The target is a response regulator from Gammaproteobacteria.

Target sequence, possibly a single domain: MAKEYILCVDDDRTILMSLRAQLKRQYGERYSYEIAESAEEAWEIIEDAFADGDKVDVVISDWLMPEVKGDQFLIDLHGKYPEIIKIMLTGQADQVAIERSERDANLAACFSKPWTVADIAEAIEHAKLEKIA

Starting nanobody, numbered sequentially like the target: QVQLQESGGGLVQSGGSLRLSCAASRNSSSINGAGWYRQAPGNQRELVASISYDGTTDYVDSVKGRFTISRDIAENTVYLQMNSLNPEDTAVYYCKGSFKGPNAILFYWGKGTQVTVSS

Modelled complex:
């Protein structure tokens, strides 16, 4: 049976481990939960999943990463895998910059701290409903 | 839960005009910013016009001077006025709206409305 993944991308491993644990509490065995510390690692995970006949359903990415900014990563992801639900986590308050990134990456949501997994899950579920409507 | 509903599509002759509406559901927060997109069969969905939260508008070159995006905050509705239509404007038109919460900006699509321009 094909696995469906939620992938979290952030250069801070402590955030990744906390987010993965919270997502697993929220969704249980519905998904497989992966973490990546960079865009390069994220791409490897995504490509391997699809090569194995699995599916990456949701990507949650931090805005600020050392090598590749999170908005550029999500923009590139949209170009290759447009059906993946994309959510950005940011400390950026500039709404014009966020709106531009949303248009290019087709974001479902952009969250600033403090965020909760319950709010993230609500955004995921809404994006899923849009796909079947 | 926010739902966006487009209306105002239909069949129109070349040179004609249509006004599309994109209304947010009654229990939703105010539309913060929006874009109109269109998709012809076999093509990718493309942005046509946008209005940012501060009211700034932008248009793709192919519609400049013919299309106008606007927002009515009181009615929680975004409009696309389409003038001087030609058959190349035939597509399904989609609204995408942004909605600001305390710690998030959420982005929702409408379901689309068909615009058909006959020659």
């Amino acid at each position: 049976m094909a696995k469906e993944y939620i992938l979290c991308v952030d250069d801070d491993r402590t955030i990744l481990m906390s987010l993965r644990a919270q997502l697993k509490r929220q969704y249980g065995e519905r998904y497989s939960y992966e973490i990546a510390e960079s865009a390069e690692e994220a791409w490897e995970i995504i490509e391997d999943a699809f090569a194995d006949g699995d599916k990456v359903d949701v990507v949650i990415s931090d805005w600020l990463m050392p090598e590749v900014k999170g908005d550029q990563f999500l923009i590139d992801l949209h170009g290759k895998y447009p059906e993946i639900i994309k959510i950005m986590l940011t400390g950026q308050a500039d709404q014009v910059a966020i709106e531009r990134s949303e248009r290019d990456a087709n974001l479902a949501a952009c969250f600033s701290k403090p965020w909760t997994v319950a709010d993230i899950a609500e955004a995921i579920e809404h994006a899923k409903l849009e796909k079947i409507a | 839960q926010v739902q966006l509903q487009e209306s105002g599509g239909g069949l129109v002759q070349s040179g004609g005009s249509l006004r599309l509406s994109c209304a947010a559901s009654r229990n939703s927060s105010s539309i913060n910013g929006a874009g109109w997109y269109r998709q012809a069969p076999g093509n990718q969905r493309e942005l046509v016009a946008s209005i940012s939260y501060d009211g700034t508008t932008d248009y793709v070159d192919s519609v400049k001077g013919r299309f106008t995006i606007s927002r009515d905050i009181a009615e929680n509705t975004v409009y696309l006025q389409m003038n001087s239509l030609n058959p190349e404007d035939t597509a399904v038109y989609y609204c995408k709206g942004s909605f600001k919460g305390p710690n998030a900006i959420l982005f929702y699509w409408g379901k689309g409305t068909q615009v058909t321009v006959s020659s």

All the structures and binding outcomes that follow were computed, not measured.

## Mutant 1

We begin in CDR2 with S52Y, replacing a serine that hydrogen-bonded to target Glu99. This was predicted to strengthen binding, and it became the current lead. The tyrosine lay against Val96, Glu99, Arg100 and Arg103 on a target helix, while the backbone of binder Gly33 and Ala34 gained hydrogen bonds to that helix. A broad ring probably covered this surface better than serine could.

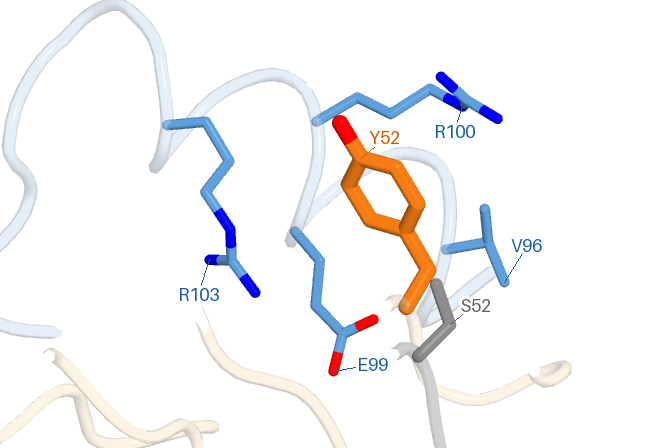
S52Y, with the old side chain gray, the new one orange, and target Val96, Glu99, Arg100 and Arg103 blue. These views use one predicted model apiece and draw its polar contacts as dashes; some don't hold up in repeat predictions, and the text doesn't count them.

## Mutant 2

Next came G33L, A34T, I105T and L106F. In CDR1, Gly33 and Ala34 had made those backbone bonds, to target Glu99 and Arg103. In CDR3, Ile105 had rested against target Gln95 and Ile98, and Leu106 had only grazed the surface.

The mutant came out far behind in the prediction. Binder Phe106 reached target Ala109, Phe111 and Ala123, but both CDR1 bonds disappeared and Thr105 lost target Gln95. Those losses may have outweighed the added packing.

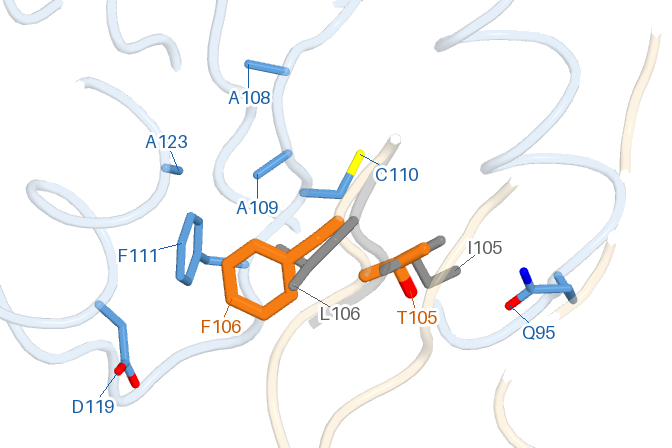
I105T and L106F near target Gln95, Ala109, Cys110, Phe111 and Ala123.

## Mutant 3

This mutant combined N32R, L106V and F107W. Binder Asn32 and Leu106 had been peripheral, whereas Phe107 had nestled against target Glu102, Leu107, Ala108 and Ala109.

It was a much poorer predicted binder. The tryptophan kept the backbone bond to target Ala108, and the arginine bonded to target Gln95, but binder Gly33 and Ser98 lost their bonds to target Glu99. Perhaps the bigger ring displaced its neighbors, though we cannot single it out.

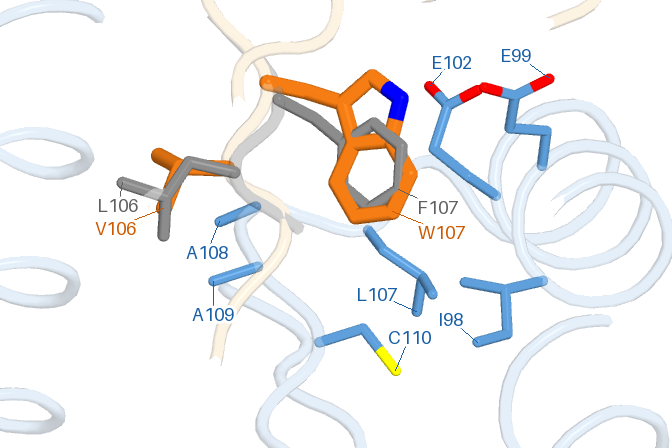
F107W and L106V beside target Ile98, Glu102, Leu107, Ala108 and Ala109.

## Mutant 4

F107N changed that same CDR3 phenylalanine alone, where it met the target's helix, loop and strand. Binding was predicted to weaken sharply, and no reliable bound arrangement emerged. A small polar amide presumably could not replace the ring's hydrophobic packing, which suggests that Phe107 was an anchor.

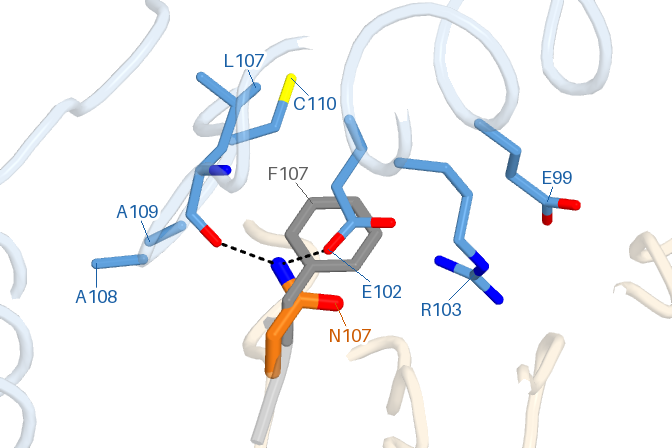
F107N with target Glu102, Leu107, Ala108 and Ala109.

## Mutant 5

Now consider T57I, N103G and A104K. Thr57 in CDR2 had stayed clear of the target. In CDR3, Asn103 had hydrogen-bonded to target Ser112 and Pro114, and Ala104 had touched target Phe111.

Together they were predicted to improve binding, and all were carried into the current lead. Binder Gly103 kept the backbone bonds to target Ser112, and Ile57 remained out of contact. Binder Lys104 still lay against target Phe111 and added a salt bridge to Asp119. That charge pairing is a plausible explanation, although it was not tested alone.

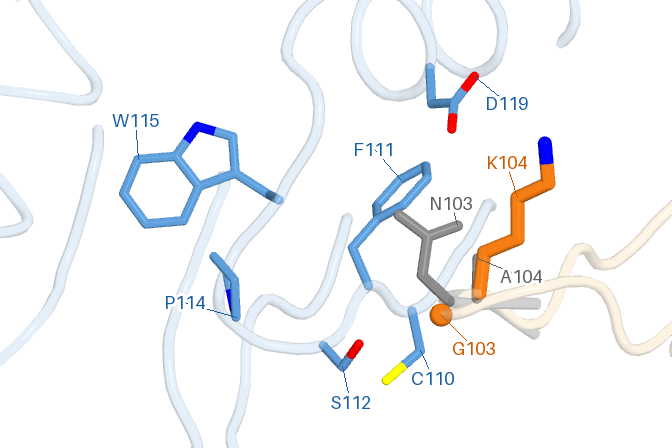
N103G and A104K near target Phe111, Ser112, Pro114 and Asp119.

## Mutant 6

Y53S removed a CDR2 ring that had contacted target Gln95, at a position whose backbone bonded to target Glu99. Predicted binding was essentially unchanged, so the current lead stayed. Serine preserved both interactions and added its own hydrogen bond to that glutamate. Apparently the ring was dispensable here.

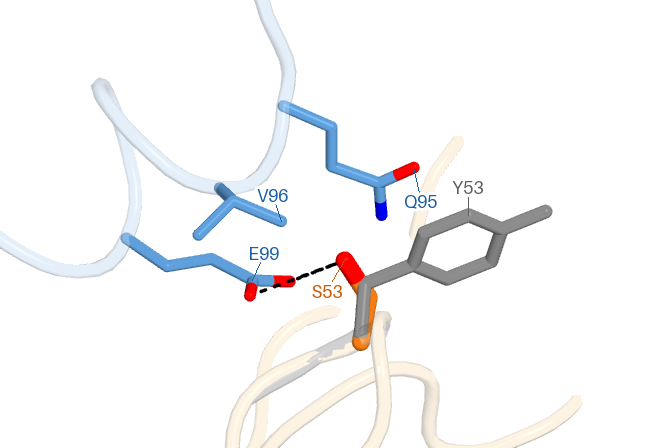
Y53S beside target Gln95, Val96 and Glu99.

## Mutant 7

Here we had G33N, Y53L, D58Q and K100T. Binder Gly33 and Tyr53 had made backbone bonds to target Glu99, Asp58 had formed a salt bridge with target Arg100, and Lys100 had brushed target Gln95.

The set was predicted to impair binding severely. Binder Asn33 scarcely reached the glutamate, and the other new residues made no lasting contact. Losing the backbone bonds and salt bridge together probably loosened the hold on the helix.

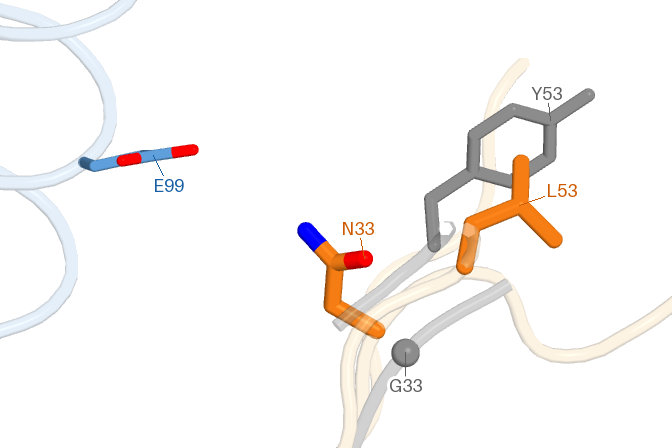
Y53L and G33N near target Glu99, with the old binder laid onto the new pose.

## Mutant 8

G35M, Y52K, Y53L and F107S came together. Binder Gly35 had just reached target Arg103, Tyr52 and Tyr53 had lined the target helix, and Phe107 had sat between that helix and the strand.

Predicted binding weakened greatly. The nanobody adopted a different pose, with its Leu53 now against target Phe111 and Asp119. Removing the rings at binder positions 52 and 107 likely left too little to hold the original orientation.

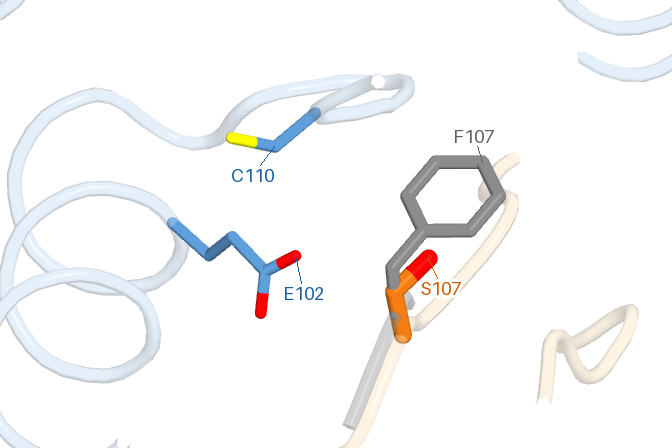
F107S near target Glu102 and Cys110, with the old binder laid onto the new pose.

## Mutant 9

The next substitutions were S98A, K104R and F107R, all in CDR3. Ser98 had bonded to target Glu99, Lys104 had paired with target Asp119, and Phe107 had covered target Ile98 through to the strand at Ala109.

This mutant fell far behind in the prediction, with no dependable docking. Putting a charge in the phenylalanine's largely nonpolar seat is the likeliest cause, given F107N, though the other changes may have contributed.

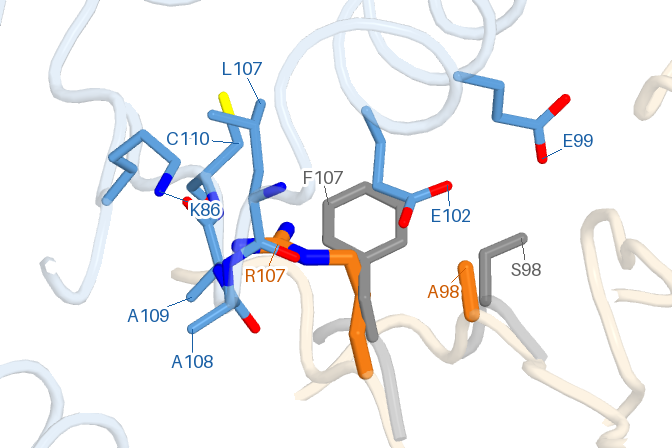
F107R and S98A, laid onto the earlier design's pose, near target Glu99, Glu102, Leu107 and Ala109.

## Mutant 10

D58Y replaced the CDR2 aspartate that had paired with target Arg100. The result was a poorer predicted binder. Tyrosine only skimmed target Arg103 and could not reproduce the salt bridge, so negative charge seemed more useful than bulk beside these arginines.

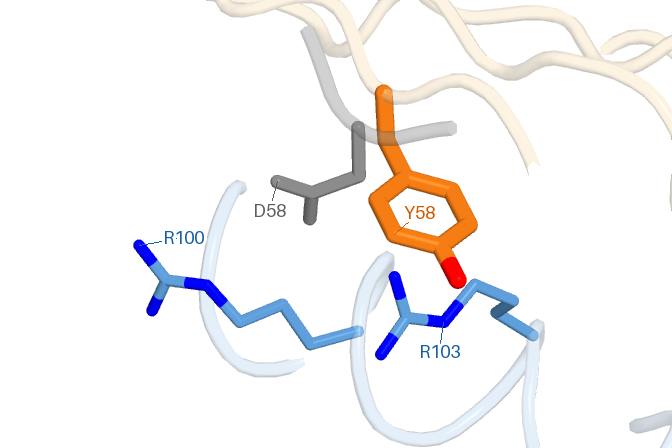
D58Y with target Arg100 and Arg103.

## Mutant 11

Then came G33Y, K96H, I105W and Y108Q. Binder Gly33 had bonded to target Glu99, and Lys96 had formed a salt bridge with target Glu102 and hydrogen bonds to Asn106 and Leu107. Binder Ile105 had touched target Gln95 and Ile98, and Tyr108 had leaned on target His126.

Binding was predicted to be much weaker. The new rings at binder positions 33 and 105 found packing, but His96 kept only a hydrogen bond to target Glu102, and Gln108 left target His126. Dismantling the lysine's polar network may have been especially costly.

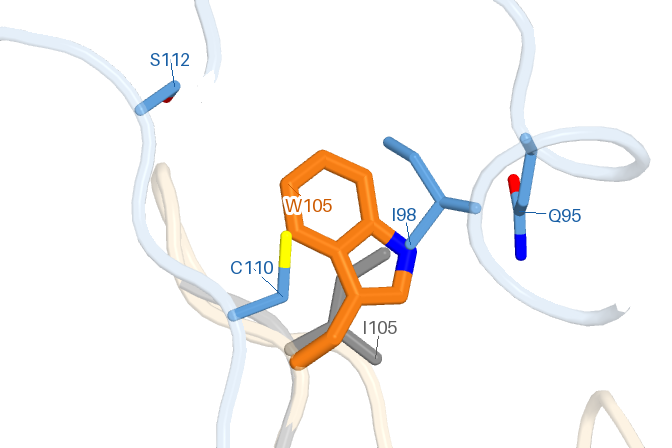
I105W among target Gln95, Ile98, Cys110 and Ser112.

## Mutant 12

G33V, K100R and F107T altered the binder's backbone contact with target Glu99, its light touch on target Gln95, and its ring beside target Leu107. The combination was a far poorer predicted binder and yielded no trustworthy complex. Threonine was probably too small to stand in for phenylalanine, and valine may also have crowded the glycine's place.

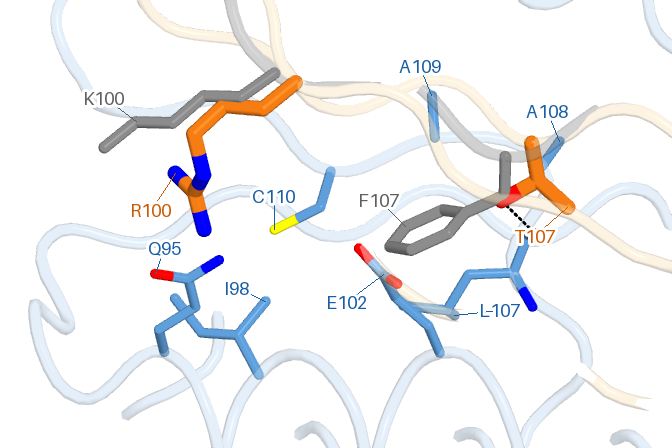
F107T and K100R near target Gln95, Ile98, Glu102 and Leu107.

## Mutant 13

This time the substitutions were D54E, G103L, L106T and Y108W. Binder Asp54 had touched target Val96, Gly103 had bonded to target Ser112, Leu106 had made only glancing contact, and Tyr108 had met target His126.

They were predicted to impair binding heavily. Yet most contacts survived, apart from a bond between binder position 103 and target Ser112. The contacts did not explain so large a drop.

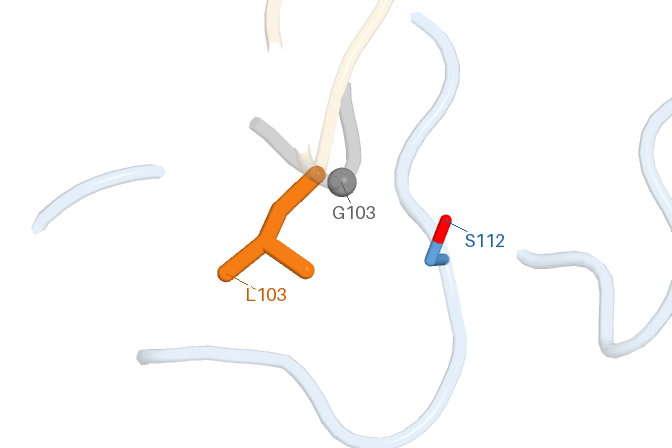
G103L beside target Ser112.

## Mutant 14

I105F replaced the CDR3 isoleucine that had lain against target Gln95 and Ile98, its backbone paired with Cys110. The mutant came out about level in the prediction and was not kept. Phenylalanine made the same contacts, suggesting that either hydrophobic side chain would serve.

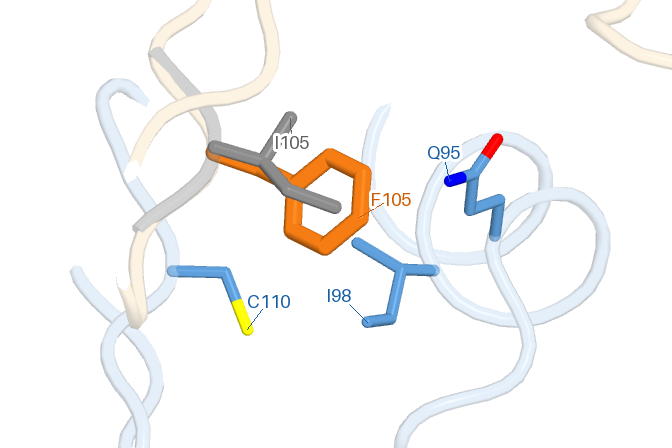
I105F with target Gln95, Ile98 and Cys110.

## Mutant 15

Y53S returned alongside T56S, S98T and K100H. Binder Tyr53 had contacted target Gln95 and Glu99, and Ser98 had bonded to that glutamate. Binder Thr56 and Lys100 had only brushed target Arg100 and Gln95, respectively.

This mutant came out ahead in the prediction and became the current lead. Binder Ser53 and His100 hydrogen-bonded to target Glu99, Thr98 rested against it, Ser56 bonded to target Arg100, and His100 also settled against target Gln95. This closer polar fit probably helped. Since Y53S alone had been neutral, the gain seemingly needed at least one of its companions.

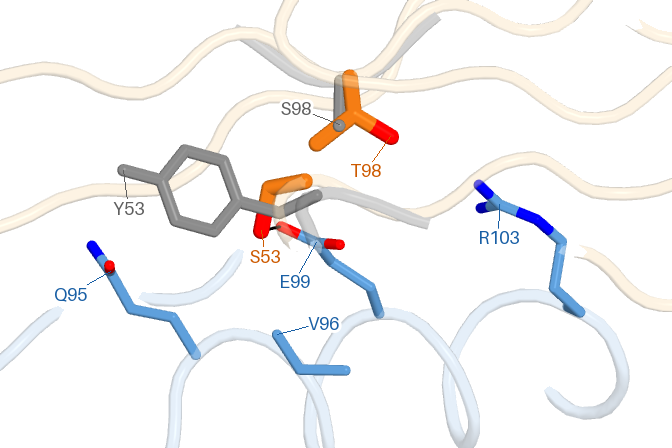
Y53S and S98T near target Gln95, Val96, Glu99 and Arg103.

## Mutant 16

S53V replaced the serine that had bonded to target Glu99 through both backbone and side chain. Predicted binding hardly moved, and the serine stayed. Valine kept the backbone bond and leaned against the glutamate, suggesting that the backbone mattered more here than the hydroxyl.

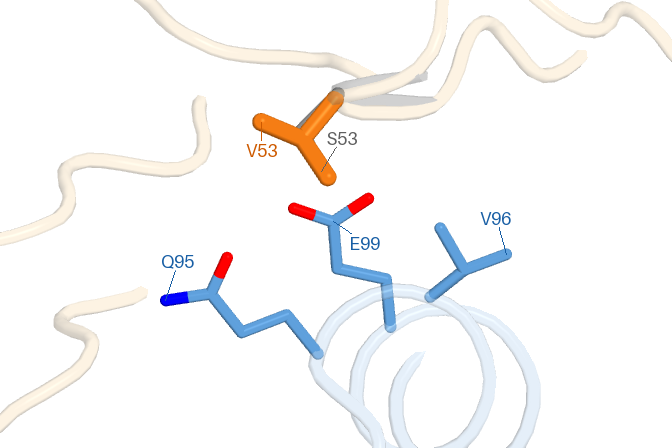
S53V beside target Gln95, Val96 and Glu99.

## Mutant 17

Now take S50Y, I51D and K104Q. In CDR2, Ser50 had bonded to target Arg103 and Ile51 had grazed it, while Lys104 in CDR3 had paired with target Asp119.

The mutant was a comparable predicted binder and was not adopted. Binder Gln104 lost the salt bridge but kept target Phe111, and Asp51 made no sustained contact. Binder Tyr50 spread over target Glu99, Glu102 and Arg103, and binder Asp58 gained a salt bridge to that arginine. Gains and losses may have cancelled.

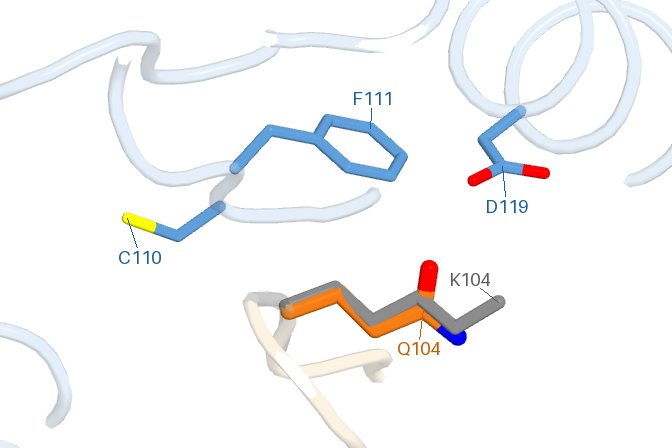
K104Q with target Cys110, Phe111 and Asp119.

## Mutant 18

S56T, H100P and G103N changed binder residues that had hydrogen-bonded to target Arg100, Glu99 and Ser112, respectively. They were predicted to weaken binding. Binder Thr56 and Pro100 lost those bonds, and Asn103 kept only its backbone pairing with target Ser112. The thinner polar network probably explains the decline.

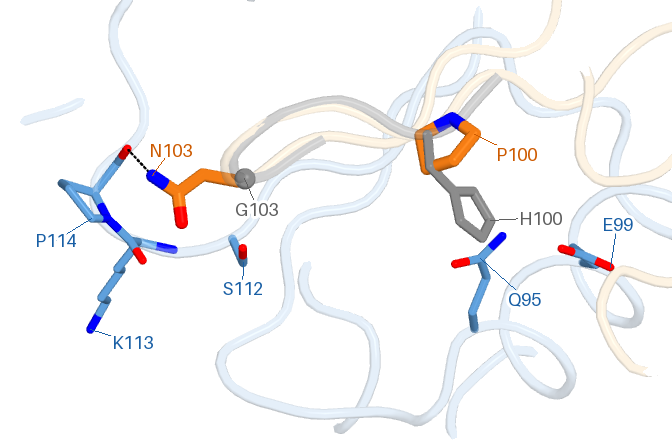
G103N and H100P near target Gln95, Glu99, Ser112 and Pro114.

## What the target wants

The best design was mutant 15, a far better predicted binder than the start, with a confidently modelled interface. It carried S52Y, Y53S, T56S, T57I, S98T, K100H, N103G and A104K.

Its sequence: QVQLQESGGGLVQSGGSLRLSCAASRNSSSINGAGWYRQAPGNQRELVASIYSDGSIDYVDSVKGRFTISRDIAENTVYLQMNSLNPEDTAVYYCKGTFHGPGKILFYWGKGTQVTVSS

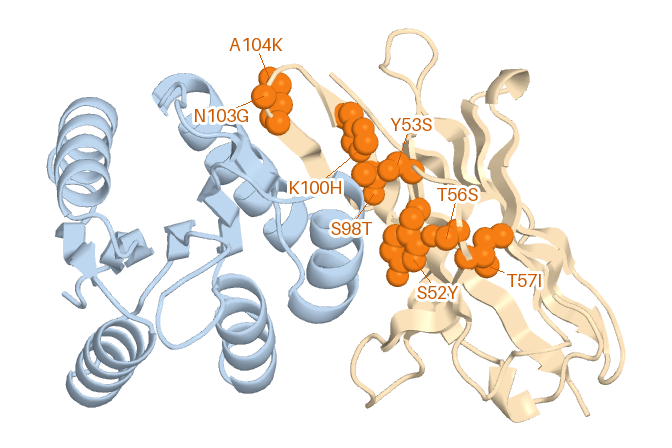
The final complex, with the target pale blue, the binder pale orange, and side chains that differ from the start as orange spheres.

So what did the predictions favor? They favored a CDR3 running along the target from Ala108 to Ser112, paired through the backbone at binder positions 103, 105 and 107. Phe107 appeared central, since every mutant that replaced it fell far behind. Position 105 accepted isoleucine or phenylalanine. Lys104 offered a salt bridge to target Asp119, though that bridge could be traded for contacts elsewhere.

On the target helix from Gln95 to Arg103, they favored the binder's Tyr52 ring surrounded by polar partners: Asp58 and Ser56 for target Arg100, Lys96 for target Glu102, and His100 for target Glu99. Binder position 53 tolerated tyrosine, serine or valine, each keeping the backbone bond.

They argued against small, polar or charged residues at binder position 107, and against giving up the charge of Asp58. Enlarging binder Gly33 or replacing Lys96 also looked risky, although those changes were only ever seen alongside others.